Biochemist: The target is a HicB-like antitoxin domain-containing protein from the Terrabacteria group, and the binder is an antibody Fv.

Target: MMKWRVVLEADAETGDWSVWCPELPGCVSAGETEEEALENIREAIALYLEPDPIELKSGAILREVSVG

Starting design: VH: EVQLVQSGAEVKKPGESLRISCKGSGYSFSAEPFEWVRQMPGKGLEWMGDIYPIDGFITYSPSFQGHVTISADKSISTAYLQWSSLKASDTAMYYCARYFVFKDRPFDYWGQGTLVTVSS VL: DIVMTQTPLSLPVTPGEPASISCKSSQSLLSSRKSQRRLTWYLQKPGQSPQLLIYWVSNRFSGVPDRFSGSGSGTDFTLKISRVEAEDVGVYYCQNRSIYSKTFGQGTKLEIK

Structure prediction before any mutation:
Amino acid sequence: MMKWRVVLEADAETGDWSVWCPELPGCVSAGETEEEALENIREAIALYLEPDPIELKSGAILREVSVG
Amino acid sequence: EVQLVQSGAEVKKPGESLRISCKGSGYSFSAEPFEWVRQMPGKGLEWMGDIYPIDGFITYSPSFQGHVTISADKSISTAYLQWSSLKASDTAMYYCARYFVFKDRPFDYWGQGTLVTVSS
Amino acid sequence: DIVMTQTPLSLPVTPGEPASISCKSSQSLLSSRKSQRRLTWYLQKPGQSPQLLIYWVSNRFSGVPDRFSGSGSGTDFTLKISRVEAEDVGVYYCQNRSIYSKTFGQGTKLEIK
Repeated sequence: MMKWRVVLEADAETGDWSVWCPELPGCVSAGETEEEALENIREAIALYLEPDPIELKSGAILREVSVG
Repeated sequence: EVQLVQSGAEVKKPGESLRISCKGSGYSFSAEPFEWVRQMPGKGLEWMGDIYPIDGFITYSPSFQGHVTISADKSISTAYLQWSSLKASDTAMYYCARYFVFKDRPFDYWGQGTLVTVSS
Repeated sequence: DIVMTQTPLSLPVTPGEPASISCKSSQSLLSSRKSQRRLTWYLQKPGQSPQLLIYWVSNRFSGVPDRFSGSGSGTDFTLKISRVEAEDVGVYYCQNRSIYSKTFGQGTKLEIK
């Protein structure tokens, strides 16, 4: 199970929570509670890490490797 | 109630600087980005870029990178679009917008637009 | 950069008749892991800010009438209006919503003829 560090911040006026993943720029979410914000950022991280389609030129080869 | 309120219309001359603003209030002050969209007179919508105020991440459309600066002040829920030297071709309506989906429900907010006119 | 191409650019329609607008992206908008989350449709009525019609390819935004429907996958997307009404006049835009590129199509101006 891979762990990601996230930072949460409560809005004093609304009581809503903002959350972001510092190691993934632009990976942000929110919730009405801390617990909800944490659940939402899990989904946001998963979508952020989803690979984009790859177009291969003639003669190029696609391979996969595992790290860590 | 969620609102995006933009600064008022501007009449400028070529070479002048300008900063316009978009202030969010209500639930739309989540971590989701502020987006800027240009609409030249009689033309379609053009995405210019966005900023995530919470972490400061900015993305520019290649057509606008280097031509405008996007910034935000998280403490007052405000995003900015600015030019260091306006051109006549910058004459357009500029919208700010925020879009996100939460628990499969979409939220879509647009400012009223800021008309910028640049003429000699 | 992802280019969104709409056809037609001009769409005169008799009230009560159906309308169909095509939107094609230069790259696939679908993620390999989730359903179709990267395509929206907007309507800009005369003199107004744009408003969301369809999100995630096919889901209607709150308050959007049932006569609007979206479909498509990959690179080919369609907005349909089953019976055009006078209030539907305006310019329709598709938008890709990839994380790094949120480009609009050129717009389709729907008019009553």

How does the antibody sit?

Structural biologist: Numbering runs sequentially along each chain, and HC and LC mark the antibody's heavy and light chains. HC loops cover target W20, P25, G26 and V28, while HC K74 and K103 pair with target E9 and E36. LC loops meet the target from E43 to D52. Every structure and binding effect here is a model's prediction, untested by experiment.

Biochemist: Would you expect HC A31G/F57M to destabilise the complex?

Structural biologist: Yes, it is likely destabilised. HC A31 packs against target V28, and HC F57 against target P25 and G26. The variant has no reliable pose, but losing a methyl and a flat ring plausibly loosens both contacts.

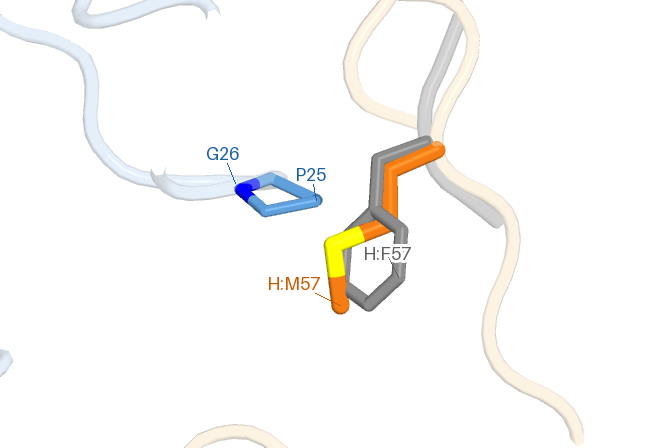
HC F57M near target P25 and G26, with the old side chain gray, the new one orange and target residues blue. Throughout, dashed lines are the polar contacts of just the one model drawn; only those that persist from model to model count as bonds in the text.

Biochemist: Does LC S31I/R33T favour binding or disfavour it?

Structural biologist: Disfavours it, by prediction. LC S31 hydrogen-bonds to target E50, which LC R33 grazes. The new placement is uncertain, but removing that hydroxyl and a positive charge probably suits this acidic spot poorly.

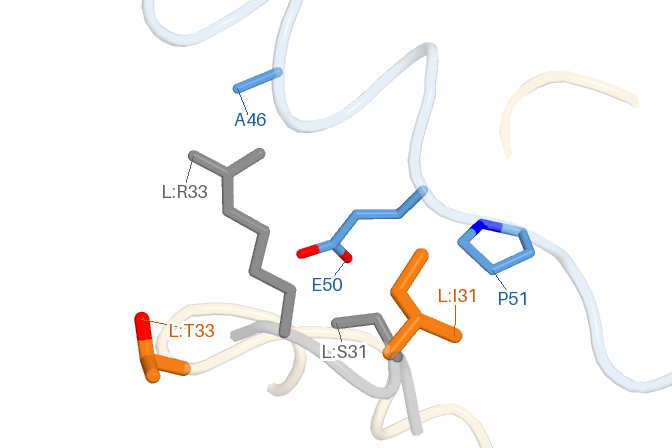
LC S31I/R33T near target A46, E50 and P51.

Biochemist: How does HC G26H/D55I/F102S bind compared with the parent?

Structural biologist: Far more weakly, the model says, with no dependable pose. HC G26 has no steady contact, HC D55 touches target W20 and hydrogen-bonds to the target G26 backbone, and HC F102 brushes target A30. Lost polarity at HC 55 or bulk at HC 102 could matter.

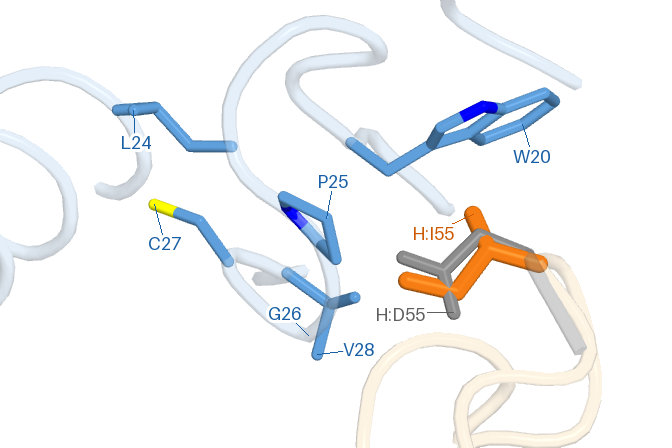
HC D55I overlaid on the parent's pose, near target W20, P25 and G26.

Biochemist: Could HC S30K/A31P/D55E boost binding?

Structural biologist: Yes, it likely does, and this becomes the parent. HC S30 only grazes target S18, whereas lysine reaches a salt bridge with target D11. HC P31 packs on target S18 as well as V28, and HC E55 keeps aspartate's contacts. The new charge pair and stiffer loop may outweigh losses elsewhere, including LC R37's bridge to target E43.

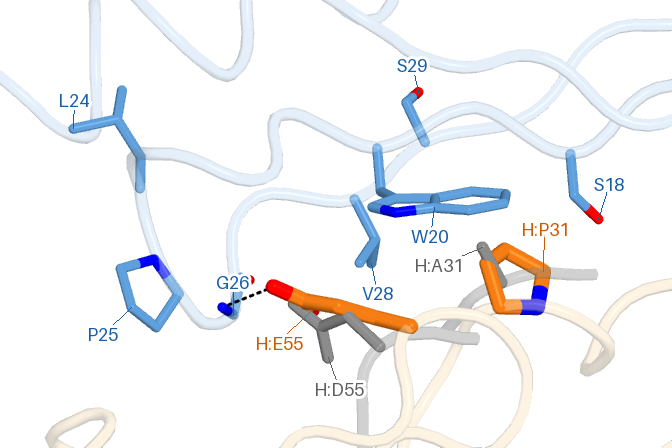
HC A31P/D55E near target S18, W20, G26 and V28.

Biochemist: Would HC P31S/F57Y with LC K34R bind less well than the parent?

Structural biologist: Yes, much less well in prediction. Both HC rings provide packing, and LC K34 bonds to the backbone of target Y48 and E50 while pairing with target D52. Arginine's broader tip may not fit there, though no trustworthy pose shows this.

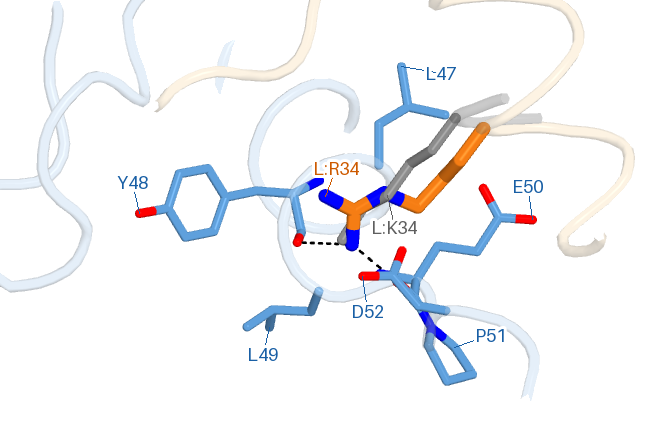
LC K34R near target Y48, E50 and D52.

Biochemist: How does predicted affinity change with HC E32F and LC S35G?

Structural biologist: It rises, so both carry forward. HC E32 hardly meets target V28, while phenylalanine packs against it, plausibly a better partner for valine than a carboxylate. LC 35 makes no steady contact either way, and HC S28 gains a hydrogen bond to target D16.

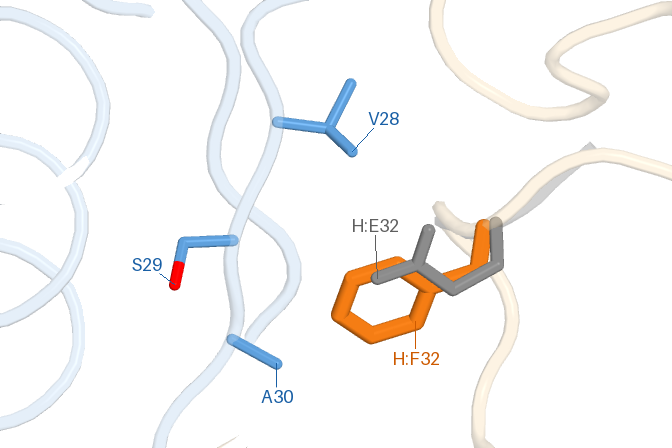
HC E32F near target V28, S29 and A30.

Biochemist: Would you expect HC K103Y with LC R37W to destabilise the complex?

Structural biologist: Yes, likely by a lot. HC Y103 packs and hydrogen-bonds with target E36 and N40, but lysine's salt bridge to E36 is gone. LC W37 loses arginine's packing on target L47. Removing two positive charges may be costly against this acidic target.

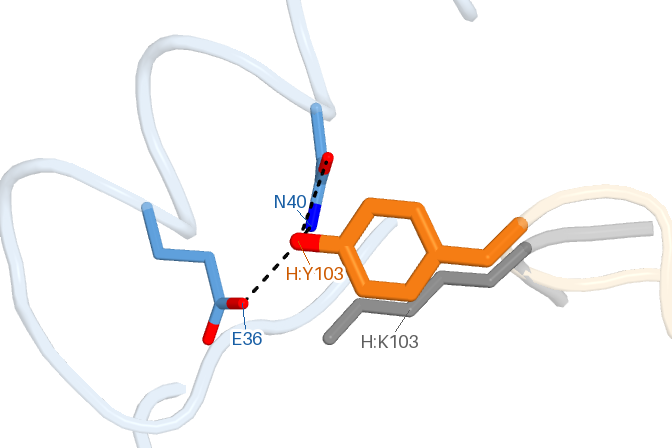
HC K103Y near target E36 and N40.

Biochemist: Does HC F32G with LC K34Y/I99P favour binding or disfavour it?

Structural biologist: The prediction strongly disfavours it, and the pose is unresolved. The mutations remove the ring on target V28, the amine serving target Y48, E50 and D52, and the isoleucine against target Y48. Any could be responsible.

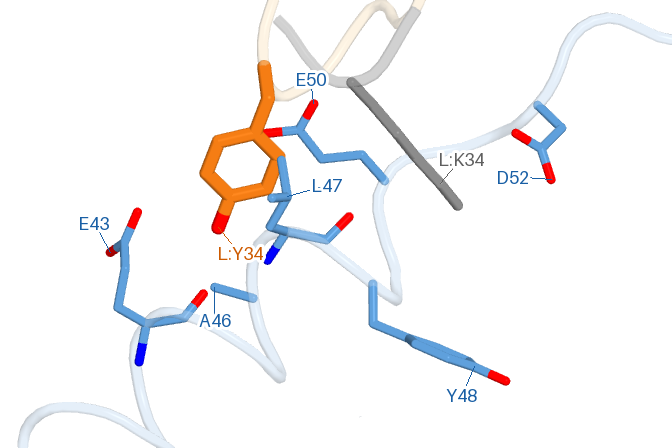
LC K34Y overlaid on the parent's pose, near target Y48, E50 and D52.

Biochemist: How does HC F57I/F102L with LC S28V bind compared with the parent?

Structural biologist: About equally, by prediction, so the parent stays. HC I57 keeps target P25 but loses G26, HC L102 keeps target A30 and adds N40, and LC 28 loses a glancing touch on target P53. Both HC sites seem to tolerate branched hydrophobic side chains.

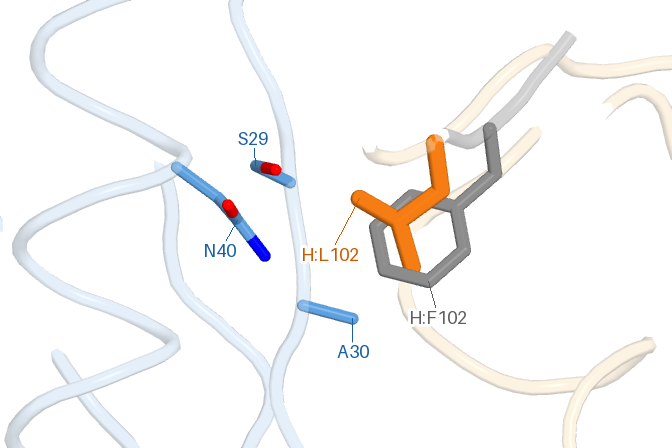
HC F102L near target S29, A30 and N40.

Biochemist: Could HC F32L/I54L with LC R38E boost binding?

Structural biologist: No, it likely reduces it sharply, leaving no credible pose. In the parent, HC F32 packs on target V28, HC I54 on target S18 and W20, and LC R38 pairs with target D52. Reversing that charge could cause repulsion, though the leucines may contribute.

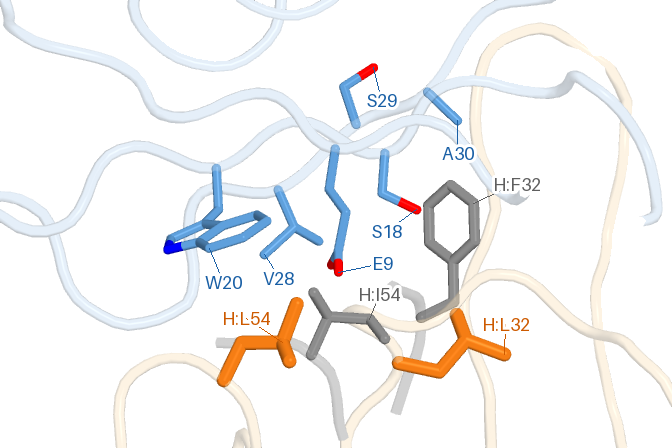
HC F32L/I54L near target S18, W20 and V28.

Biochemist: Would HC F102M with LC R38Y bind less well than the parent?

Structural biologist: Yes, less well, the model suggests. HC M102 still packs on target A30, but LC Y38 merely skims target D52 where arginine forms a salt bridge. HC K74 also loses its bridge to target E9, so lost charge pairing is a plausible cause.

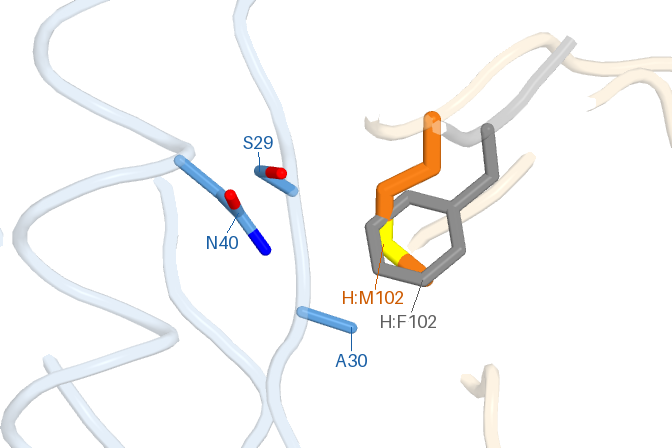
HC F102M near target S29, A30 and N40.

Biochemist: What happens to predicted affinity with LC R33Y/K34R?

Structural biologist: It falls. LC R33 packs on target L47 and pairs with E50; tyrosine keeps only packing and a backbone hydrogen bond with E50. LC R34 holds none of lysine's contacts, suggesting that positive charge alone is insufficient there.

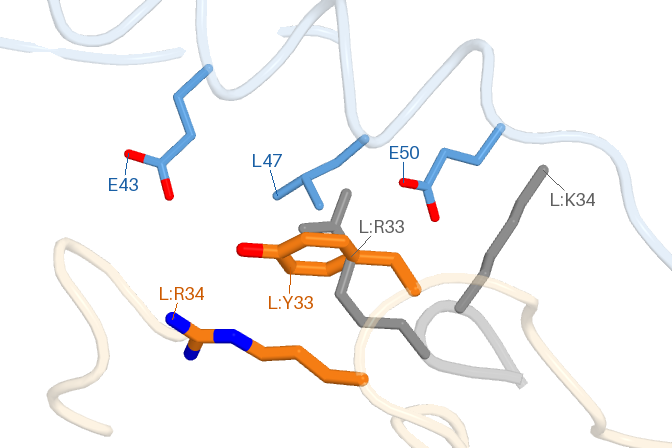
LC R33Y/K34R near target E43, L47 and E50, with the parent overlaid on the new pose.

Biochemist: Would you expect HC S28E/Y52D with LC L30F to destabilise the complex?

Structural biologist: Yes, probably severely. HC S28 hydrogen-bonds to target D16, HC Y52 covers target G26 and V28, and LC L30 rests on target P53. The variant cannot be placed reliably, but carboxylates seem poor partners for both an aspartate and a nonpolar patch.

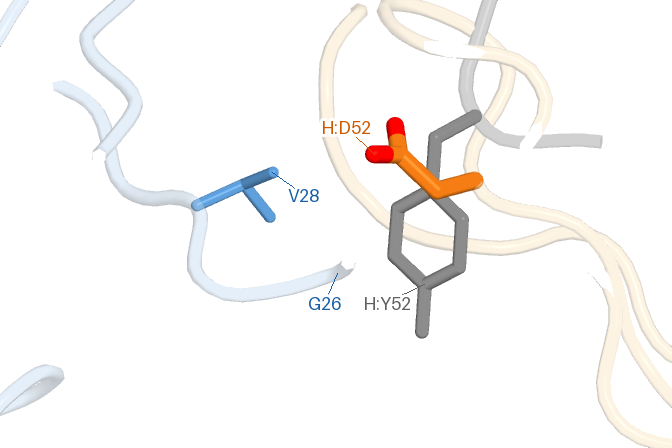
HC Y52D near target G26 and V28.

Biochemist: Does HC I54V/F102K favour binding or disfavour it?

Structural biologist: It is predicted to disfavour it heavily, with no settled pose. Valine shortens the side chain against target S18 and W20, and lysine puts charge where a ring meets target A30. Both could erode hydrophobic packing.

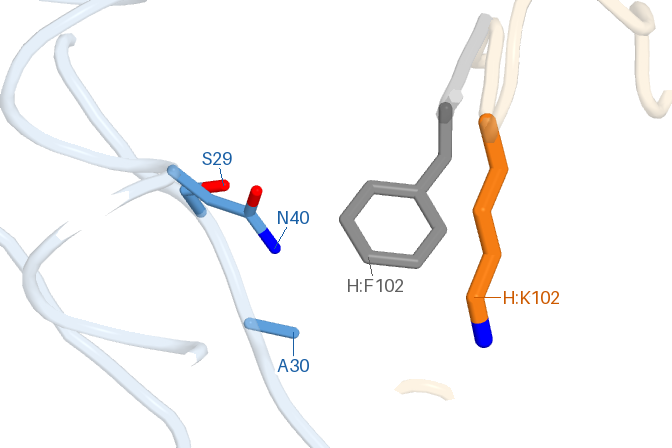
HC F102K overlaid on the parent's pose, near target S29, A30 and N40.

Biochemist: How does HC K30S/F32N bind compared with the parent?

Structural biologist: Much more weakly, in the model. The geometry is uncertain, but serine cannot form the salt bridge to target D11, and polar asparagine probably covers target V28 less well than phenylalanine.

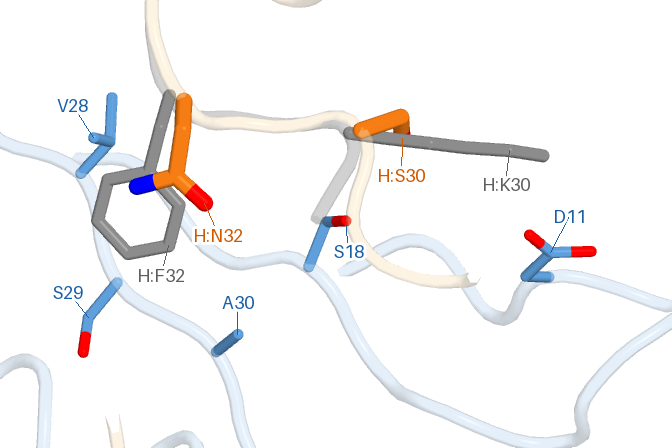
HC K30S/F32N near target D11, S18 and V28.

Biochemist: Could HC K30Y/Y52W/E55L boost binding?

Structural biologist: No, it likely cuts it steeply, and no firm pose emerges. The charge facing target D11 goes, as does the carboxylate that bonds to the target G26 backbone. Tryptophan may also crowd target G26 and V28, where tyrosine fits.

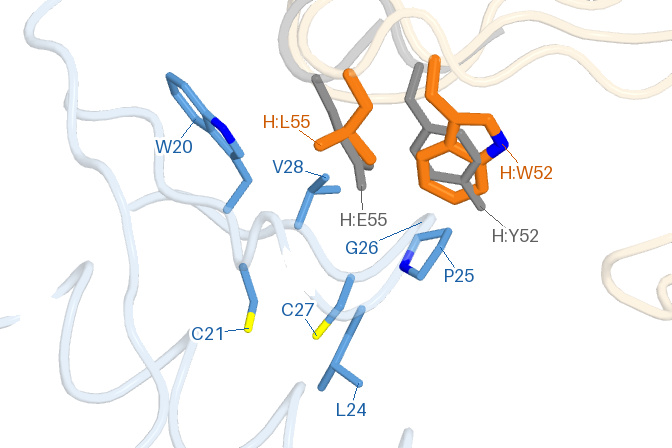
HC Y52W/E55L near target W20, G26 and V28.

Biochemist: Would HC I54L with LC L29F bind less well than the parent?

Structural biologist: No, it is predicted to bind better, and both are kept. HC L54 retains target W20 but loses S18, and LC 29 has no steady contact before or after. Nearby, LC Q27 gains target P53 and LC L30 gains target P51. The loop may settle differently, but the contacts don't clearly explain the gain.

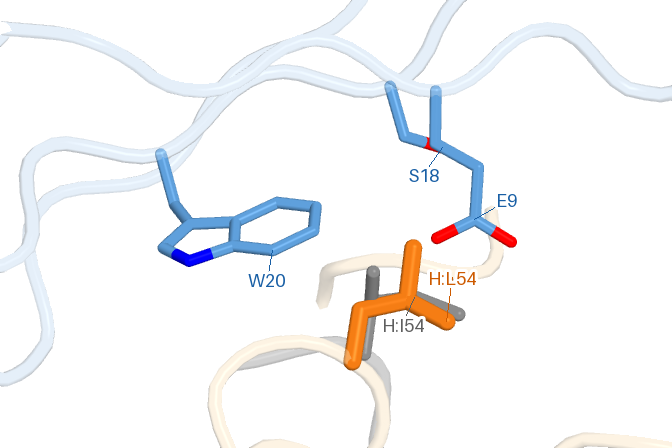
HC I54L near target E9, S18 and W20.

Biochemist: Which design is best overall?

Structural biologist: That last one, carrying HC S30K/A31P/E32F/I54L/D55E and LC L29F/S35G. Its predicted binding is far better than the starting design's, with a confidently modelled interface.

Final design: VH: EVQLVQSGAEVKKPGESLRISCKGSGYSFKPFPFEWVRQMPGKGLEWMGDIYPLEGFITYSPSFQGHVTISADKSISTAYLQWSSLKASDTAMYYCARYFVFKDRPFDYWGQGTLVTVSS VL: DIVMTQTPLSLPVTPGEPASISCKSSQSFLSSRKGQRRLTWYLQKPGQSPQLLIYWVSNRFSGVPDRFSGSGSGTDFTLKISRVEAEDVGVYYCQNRSIYSKTFGQGTKLEIK

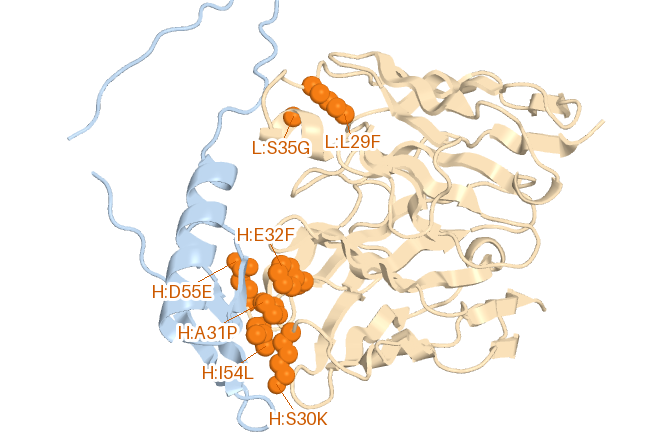
The final complex, with the target pale blue, the binder pale orange and side chains that differ from the start as orange spheres.

Biochemist: What does this target want from a binder?

Structural biologist: Mutations always come in groups here, so individual preferences are inferences. The predictions favour a hydrophobic core: rings at HC P31, F32 and Y52 on target V28, leucine at HC 54 on target W20, and nonpolar bulk at HC 57 and 102 against target P25 and A30. An acidic side chain at HC 55 holds the target G26 backbone, and LC L30 and I99 cover target P53 and Y48.

Around that core, they favour positive charges: HC K30, K74 and K103 for target D11, E9 and E36, LC R33 for target E50, and specifically lysine at LC 34 for target D52 and the neighbouring backbone. They argue against trading those charges for aromatics, adding carboxylates opposite the target's own, or putting small or polar side chains on its nonpolar patches.